Q: What is the target?

A: It is a transcriptional regulator from Nostoc, or possibly one domain of it, and the binder is a nanobody. Every structure and binding outcome here is a computed prediction, not an assay result.

Q: These are the sequences.

Target: MLEKSRRIPIQRMVKYIDLSKFWTEESDLSIETAHEKTGLNRRTLSSAKKGLLDRCQIDTLFKLKDLASDLAGREVSFDEIFKDDQA

Starting nanobody: QVQLQESGGGLVQAGGSLRLSCAASGSTSIIDLVGWYRQAPGKQRELVAVIGGERIRYADSVKGRFTISRDNAKNTVYLQMDSLRPEDTAVYYCNAIALRHGIPLYWGQGTQVTVSS

In silico complex, binder last:
């Protein structure tokens, strides 16, 4: 896992915004509907759904948290929508 | 690297006020979001308030009673808690999130707030 780090010593902790725990195939929520609900562009929504969104504006982060809360049927905290880089 | 230290907790009578502080050491110019959470015995940790950029969000249970603010000169975020109730009794934690370059979520150690009836 970490055996090949020395020759290219890139030490970085990458945090992704990740809605995949809340936005599943069973959620019955399309990218199109999410765009209509949030006003966020489809690329941002797709990346967040996949757990691969690595940056956004603060307003976008709040909207994604609200979307996650709607999907979960409860208040979702900000720390529940983050994922560390697991490469 | 960022380290967080909460302070300002204590014992207060119902109806009273406390101000919690979350002081960040290190570079706070990279901190985008600061939140206050609380956890009472036997309950799940819940979000109380969050400030990021110009956005502020409160839990419904504290709206109108709590105010979050930031003093950039002191690298400190405050939670002003007014009209305290016994159900506000909890350990209060702050955290900070830097969105640039994937900097991880930082947590403080917590400060106890006890509201007597």
């Amino acid at each position: 896992m970490l055996e090949k780090s020395r020759r290219i010593p890139i030490q970085r902790m990458v945090k992704y915004i990740d809605l995949s725990k809340f936005w599943t195939e069973e959620s019955d929520l399309s990218i199109e509907t999410a765009h209509e609900k949030t006003g966020l562009n489809r690329r941002t929504l797709s990346s967040a759904k996949k757990g691969l969104l690595d940056r956004c504006q603060i307003d976008t982060l709040f909207k994604l948290k609200d979307l996650a809360s709607d999907l979960a049927g409860r208040e979702v905290s900000f720390d529940e929508i983050f994922k560390d880089d697991q490469a | 690297q960022v380290q967080l230290q909460e302070s300002g907790g204590g014992l207060v009578q119902a109806g009273g006020s406390l101000r919690l502080s979350c002081a960040a050491s290190g570079s706070t110019s990279i901190i985008d979001l600061v939140g206050w959470y609380r956890q009472a015995p036997g309950k799940q940790r819940e979000l109380v308030a969050v400030i990021g950029g110009e956005r502020i969000r409160y839990a419904d249970s504290v709206k109108g009673r709590f105010t979050i603010s930031r003093d950039n000169a002191k690298n400190t975020v405050y939670l002003q808690m007014d009209s305290l109730r016994p159900e506000d009794t909890a350990v209060y934690y702050c955290n900070a999130i830097a969105l640039r370059h994937g900097i991880p979520l930082y947590w403080g150690q917590g400060t106890q707030v006890t509201v007597s009836s």

Where is the site?

A: It centres on a hydrophobic helical patch formed by the target's Ile58, Leu61, Phe62 and Phe78, with Phe82 nearby. The target's charged Asp59, Lys65, Asp66 and Asp79 border it, and a strand carrying Met13 lies alongside. Numbering is sequential along each chain, not by an antibody scheme.

Q: The opening round is L33E+G102S. The binder's Leu33, in CDR1, rests on the target's Phe62 and Phe78, while Gly102, in CDR3, grazes target residues Met13 to Lys15. What does the pair do to binding?

A: It weakens predicted binding, and no reliable pose emerges. A carboxylate against aromatic rings is a plausible cause, but the two replacements cannot be separated.

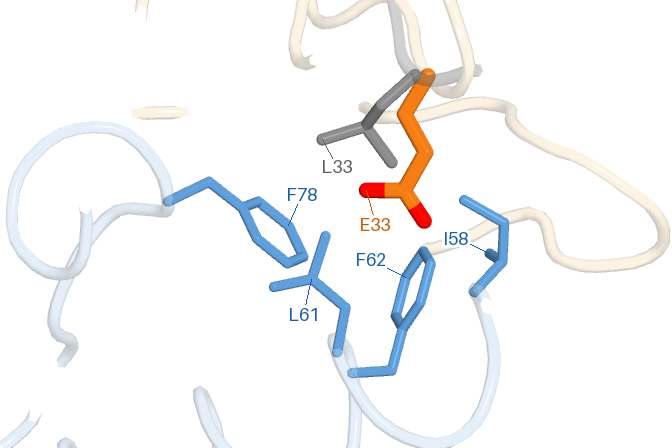
L33E on the parent pose near target Ile58, Leu61, Phe62 and Phe78, with the old side chain gray, the new orange and target residues blue. Here and below, any dashes link polar atoms that lie close in one sampled model; the text counts only contacts that most of the models share.

Q: In CDR2, Gly52 lightly touches the target's Ile58 and Phe62. Is binding lower or higher after G52D?

A: Lower in the prediction, with the binder's placement uncertain. Aspartate probably brings unwelcome bulk and charge to the hydrophobic patch.

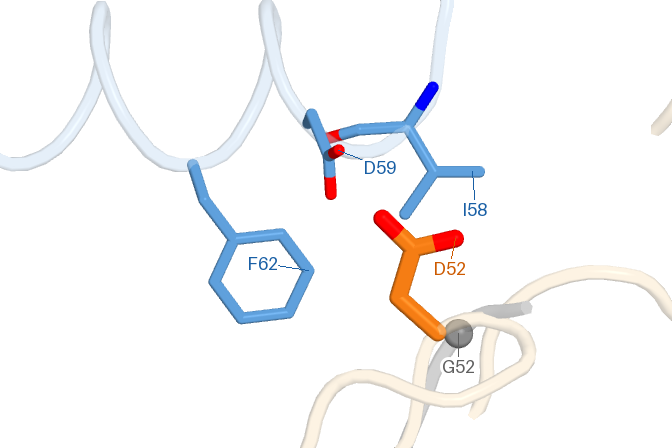
G52D on the parent pose, with target Ile58, Asp59 and Phe62.

Q: Gly53 in CDR2 brushes the target's Ile58, and Ile97 in CDR3 lies against its Phe82. Is G53L+I97V likely to be harmful?

A: Yes, likely harmful, and no dependable complex is predicted. Leucine may constrain the CDR2 turn, or the shorter valine may pack less well.

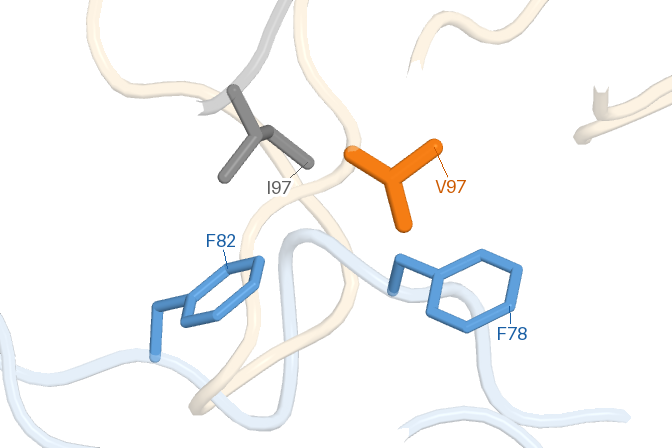
I97V on the parent pose, with target Phe78 and Phe82.

Q: What does G102Y do, replacing the glycine that skims the target's Met13, Val14 and Lys15?

A: Predicted binding weakens, again without a trustworthy pose. CDR3 may need glycine's small size or backbone freedom here.

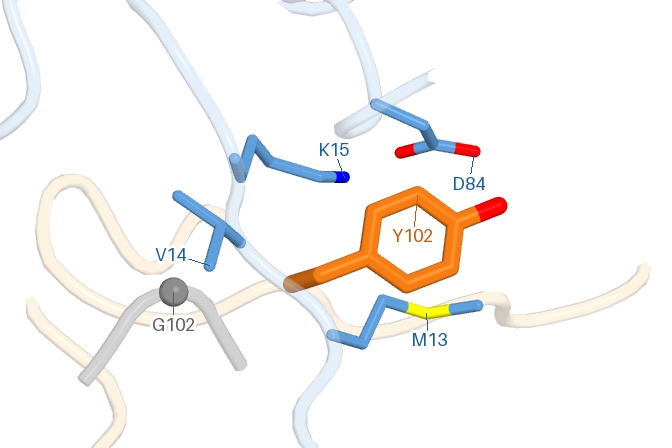
G102Y on the parent pose, with target Met13, Val14, Lys15 and Asp84.

Q: Arg57 in CDR2 touches the target's Phe62 and forms a salt bridge with Asp66, close to the positive Lys65. Leu105 in CDR3 just reaches the target's Asp79. Is binding lower or higher after R57Q+L105V?

A: Higher, as predicted, and the pair enters the parent sequence. Gln57 meets the target's Phe78 and Val105 its Lys15. The binder's Leu99 gains a backbone hydrogen bond to the target's Cys56, though Arg55 loses its salt bridge to the target's Asp59. Relieving repulsion from Lys65 may help, but neither replacement is tested alone.

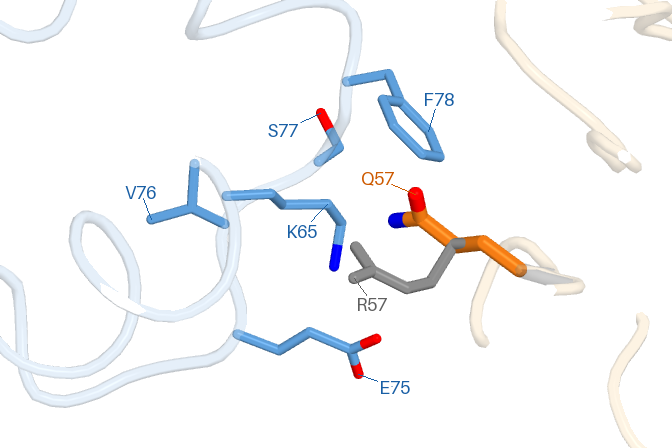
R57Q with the old binder laid onto the new pose, near target Lys65, Glu75 and Phe78.

Q: Leu33 now sits against the target's Leu61 and Phe62. Is L33I likely to be harmful?

A: No, it is predicted to be beneficial and is carried forward. The pose shifts, and Ile33 contacts the target's Ile58, Phe62 and Phe78. The binder's Val50 and Gln57 return to Phe62, and the Arg55 salt bridge re-forms, while Leu99 loses its hydrogen bond. Isoleucine's earlier branching seems to fit the patch better.

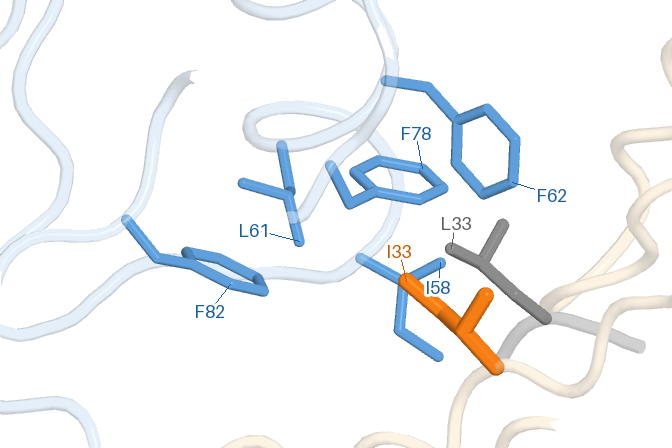
L33I among target Ile58, Leu61, Phe62, Phe78 and Phe82.

Q: Arg55 in CDR2 pairs with the target's Asp59 and leans on Phe62, near the like-charged Lys63. What does R55I do?

A: It greatly weakens predicted binding, leaving no credible pose. Isoleucine cannot form the salt bridge, which may help anchor this particular parent sequence.

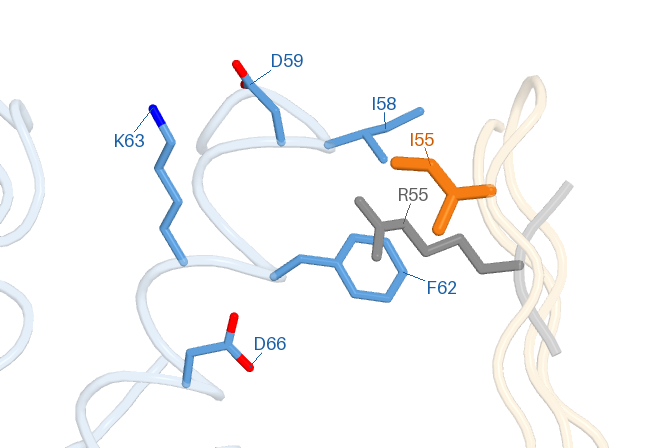
R55I near target Ile58, Asp59, Phe62, Lys63 and Asp66.

Q: Gln57 lies on the target's Phe62 and hydrogen bonds to Lys65 and Asp66. Is binding lower or higher after Q57Y?

A: Lower, by prediction. Tyr57 bonds to the target's Glu75 instead. The binder's Leu47 picks up the target's Ser77 and Phe78, but Ile33 and Ile97 lose Phe78. The rigid ring probably fits this polar rim less well than glutamine.

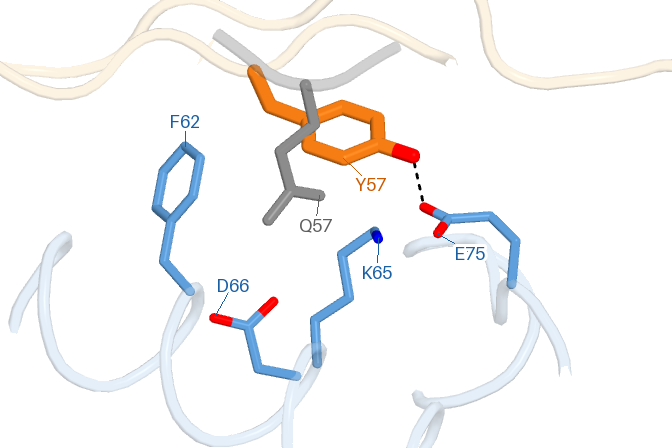
Q57Y with target Phe62, Lys65, Asp66 and Glu75.

Q: Val105 makes a backbone hydrogen bond with the target's Arg12 and nestles against Phe82. Is V105N likely to be harmful?

A: Yes, harm is predicted. Asn105 trades both contacts for the target's Lys15, and the pose moves, taking the binder's Ile33 off Phe62 and Phe78. A polar amide is probably a poor partner for Phe82.

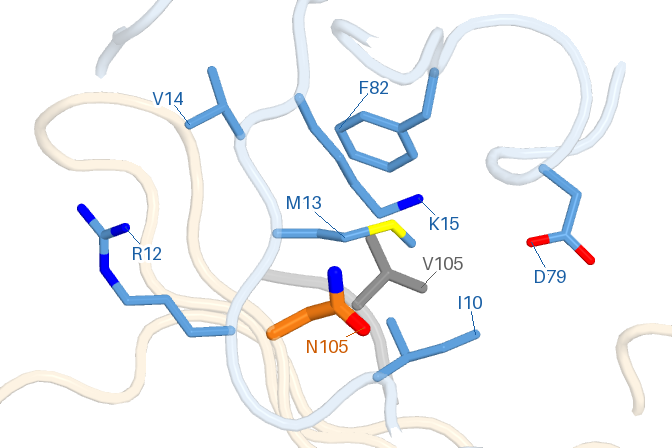
V105N with target Arg12, Met13, Val14, Lys15 and Phe82.

Q: Leu99 in CDR3 presses against the target's Ile58 and Leu61. What does L99R do?

A: Modelled binding falls sharply. Arg99 only skims the target's Cys56, Gln57 and Ile58, and a new salt bridge from the binder's Arg45 to the target's Asp79 does not compensate. The likely cost is lost hydrophobic packing.

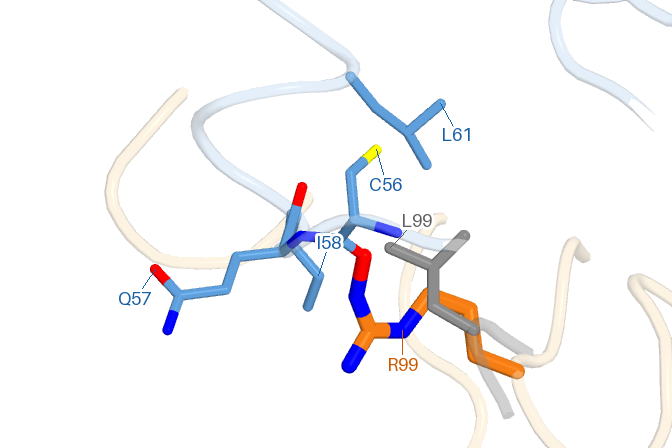
L99R with target Cys56, Gln57, Ile58 and Leu61.

Q: Ile51 in CDR2 makes only glancing contact with the target's Phe62. Is binding lower or higher after I51L?

A: Neither; the prediction is essentially the same, and the parent sequence stays. Leu51 is just as marginal, which probably explains the tolerance. The binder's Tyr37 gains contact with the target's Ser77, to no evident benefit.

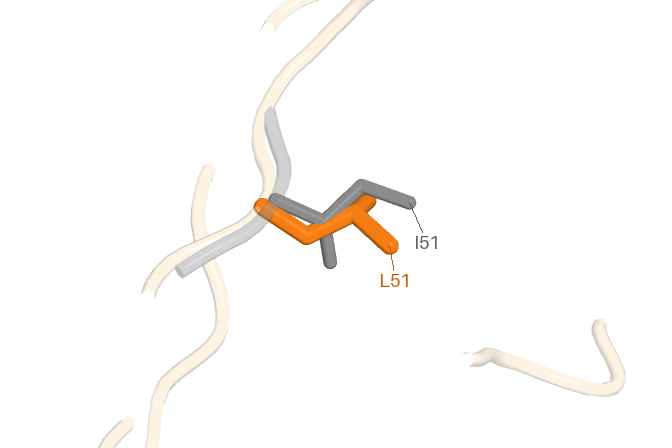
I51L, with no target residue close enough to draw.

Q: Is V105F, replacing the valine that meets the target's Arg12 and Phe82, likely to be harmful?

A: No, it is predicted to be neutral, and valine stays. Phe105 keeps Phe82 and adds the target's Lys15. In a shifted pose, the binder's Leu99 and Gly102 gain backbone hydrogen bonds, while Ile33 and Val50 leave the target's Phe62. Gains and losses appear to cancel, and the comparison with asparagine suggests that hydrophobicity matters more here than size.

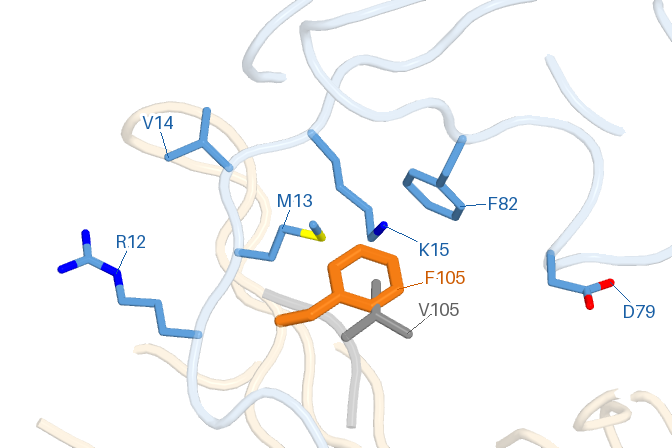
V105F with target Arg12, Met13, Val14, Lys15 and Phe82.

Q: Asp32 in CDR1 rests against the target's Ile58. What does D32N do?

A: It weakens computed binding. Asn32 hardly reaches Ile58, and the binder's Val105 loses the target's Phe82. The contacts do not explain why removing this charge matters.

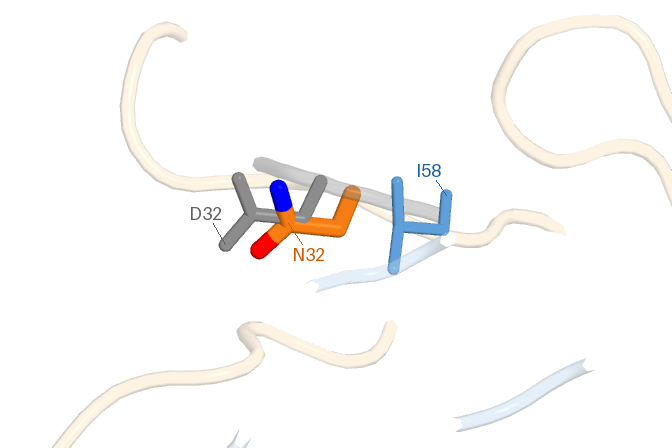
D32N beside target Ile58.

Q: Pro104 in CDR3 sits on the target's Met13. Is binding lower or higher after P104F?

A: Much higher in the prediction, so Phe104 joins the parent sequence. Its partner is still Met13, and the contacts alone do not account for the gain. An aromatic ring may cover methionine better, and removing proline may let the backbone lie more comfortably along the target's strand.

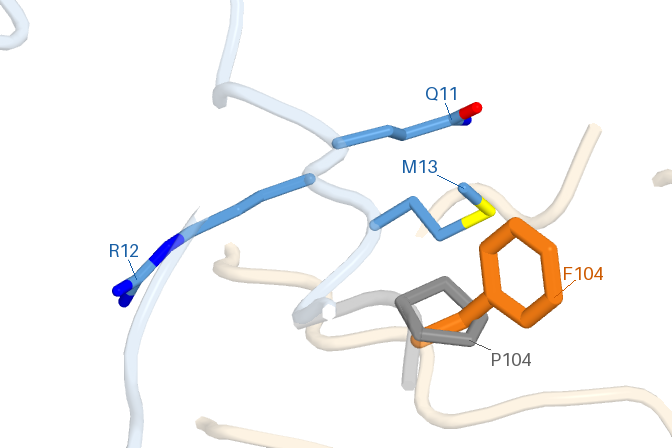
P104F with target Gln11, Arg12 and Met13.

Q: Ile97 now touches both Phe78 and Phe82 of the target. Is I97N likely to be harmful?

A: Yes, it is predicted to be very harmful. Asn97 keeps only Phe82, and extra contacts from the binder's Leu99 and Arg100 do not make up for it. Burying an amide among aromatic rings is probably costly.

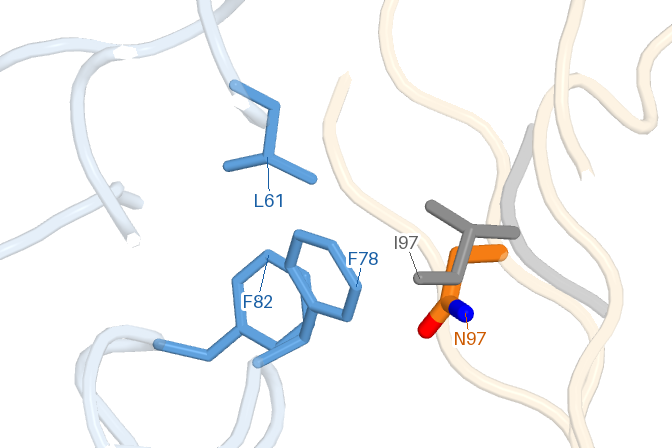
I97N with target Leu61, Phe78 and Phe82.

Q: Neither Ile30 in CDR1 nor His101 in CDR3 has a steady contact with the target. What does I30S+H101F do?

A: Nothing notable; predicted binding holds steady, and the pair is not kept. Neither new residue engages the target, so both positions probably lie outside the interface.

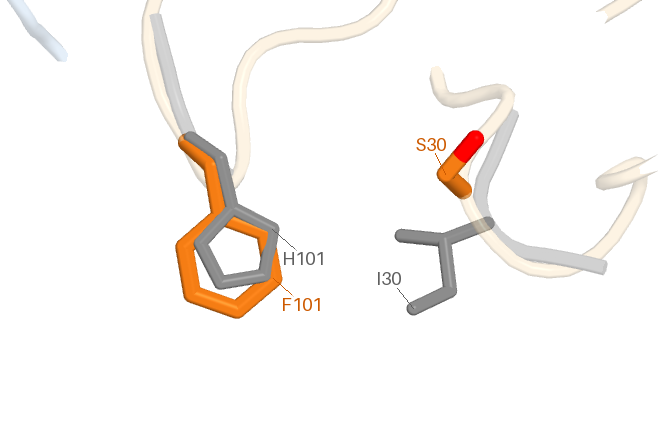
I30S+H101F, with no target residue close enough to draw.

Q: Ile33 touches the target's Ile58, Phe62 and Phe78. Ile103 in CDR3 has a backbone hydrogen bond to the target's Val14 and contacts Val14, Ile17 and Phe82. Is binding lower or higher after I33P+I103V?

A: Far lower, as modelled. Pro33 keeps those partners and adds the target's Leu61, while Val103 switches its backbone bonding to the target's Lys15 and Asp54. The binder also loses the Arg55 salt bridge and Gln1's hydrogen bond to the target's Gln11. Proline may strain CDR1, or valine may alter the strand pairing; their effects cannot be told apart.

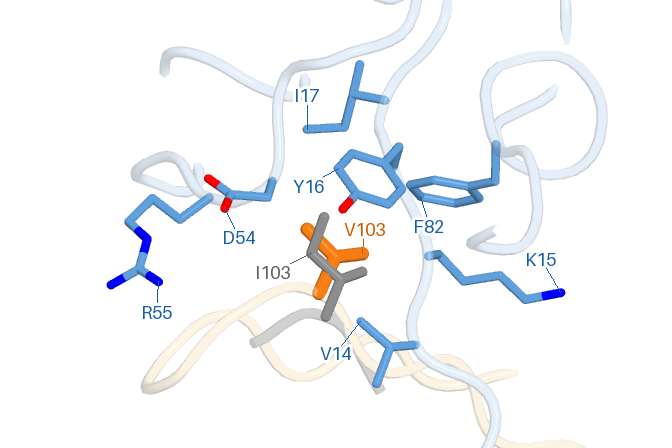
I103V with target Val14, Lys15, Ile17, Asp54 and Phe82.

Q: With Phe104 present, Arg55 still pairs with the target's Asp59 and touches Phe62, near Lys63. Is R55I likely to be harmful in this background?

A: No, here the prediction is neutral, and arginine stays. Ile55 lies against Asp59 and Phe62 without a salt bridge. The same replacement is very costly with Pro104, so Phe104 perhaps secures the complex enough to make the bridge dispensable.

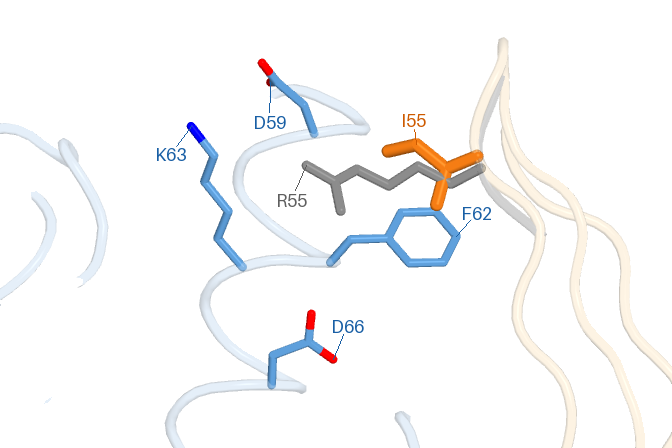
R55I with target Asp59, Phe62, Lys63 and Asp66.

Q: Which design is best overall?

A: The one carrying L33I+R57Q+P104F+L105V. It is predicted to bind far better than the start, with a confidently modelled interface.

Its sequence is: QVQLQESGGGLVQAGGSLRLSCAASGSTSIIDIVGWYRQAPGKQRELVAVIGGERIQYADSVKGRFTISRDNAKNTVYLQMDSLRPEDTAVYYCNAIALRHGIFVYWGQGTQVTVSS

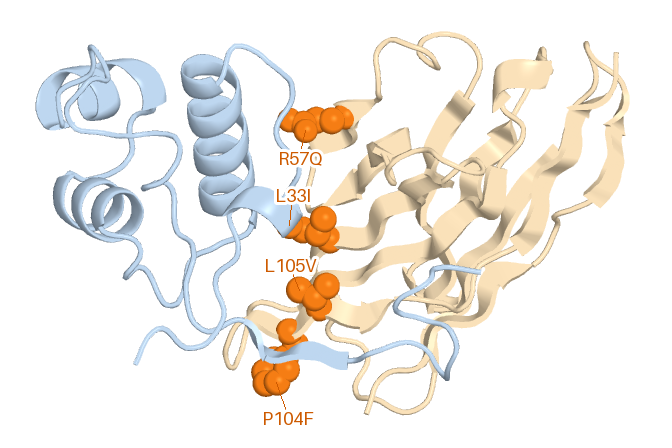
The final complex, with the target pale blue, the binder pale orange and side chains that differ from the start as orange spheres.

Q: What does this target want from a binder?

A: The predictions favor hydrophobic coverage of the target's Ile58, Leu61, Phe62, Phe78 and Phe82, supplied by the binder's Ile33, Val50, Ile97 and Leu99. They also favor CDR3 running along the target's strand, with backbone hydrogen bonds from Ile103 and Val105 and, above all, Phe104 over the target's Met13. Binder position 105 accepts valine or phenylalanine.

At the rim, binder position 57 does better with glutamine than tyrosine, and position 32 with aspartate than asparagine. Arg55's salt bridge appears optional once Phe104 is present.

The predictions argue against polar or charged replacements at binder positions 97, 99 and 105, aspartate at 52 and tyrosine at 102. Glutamate or proline at 33 is also suspect, though each appears only alongside another replacement.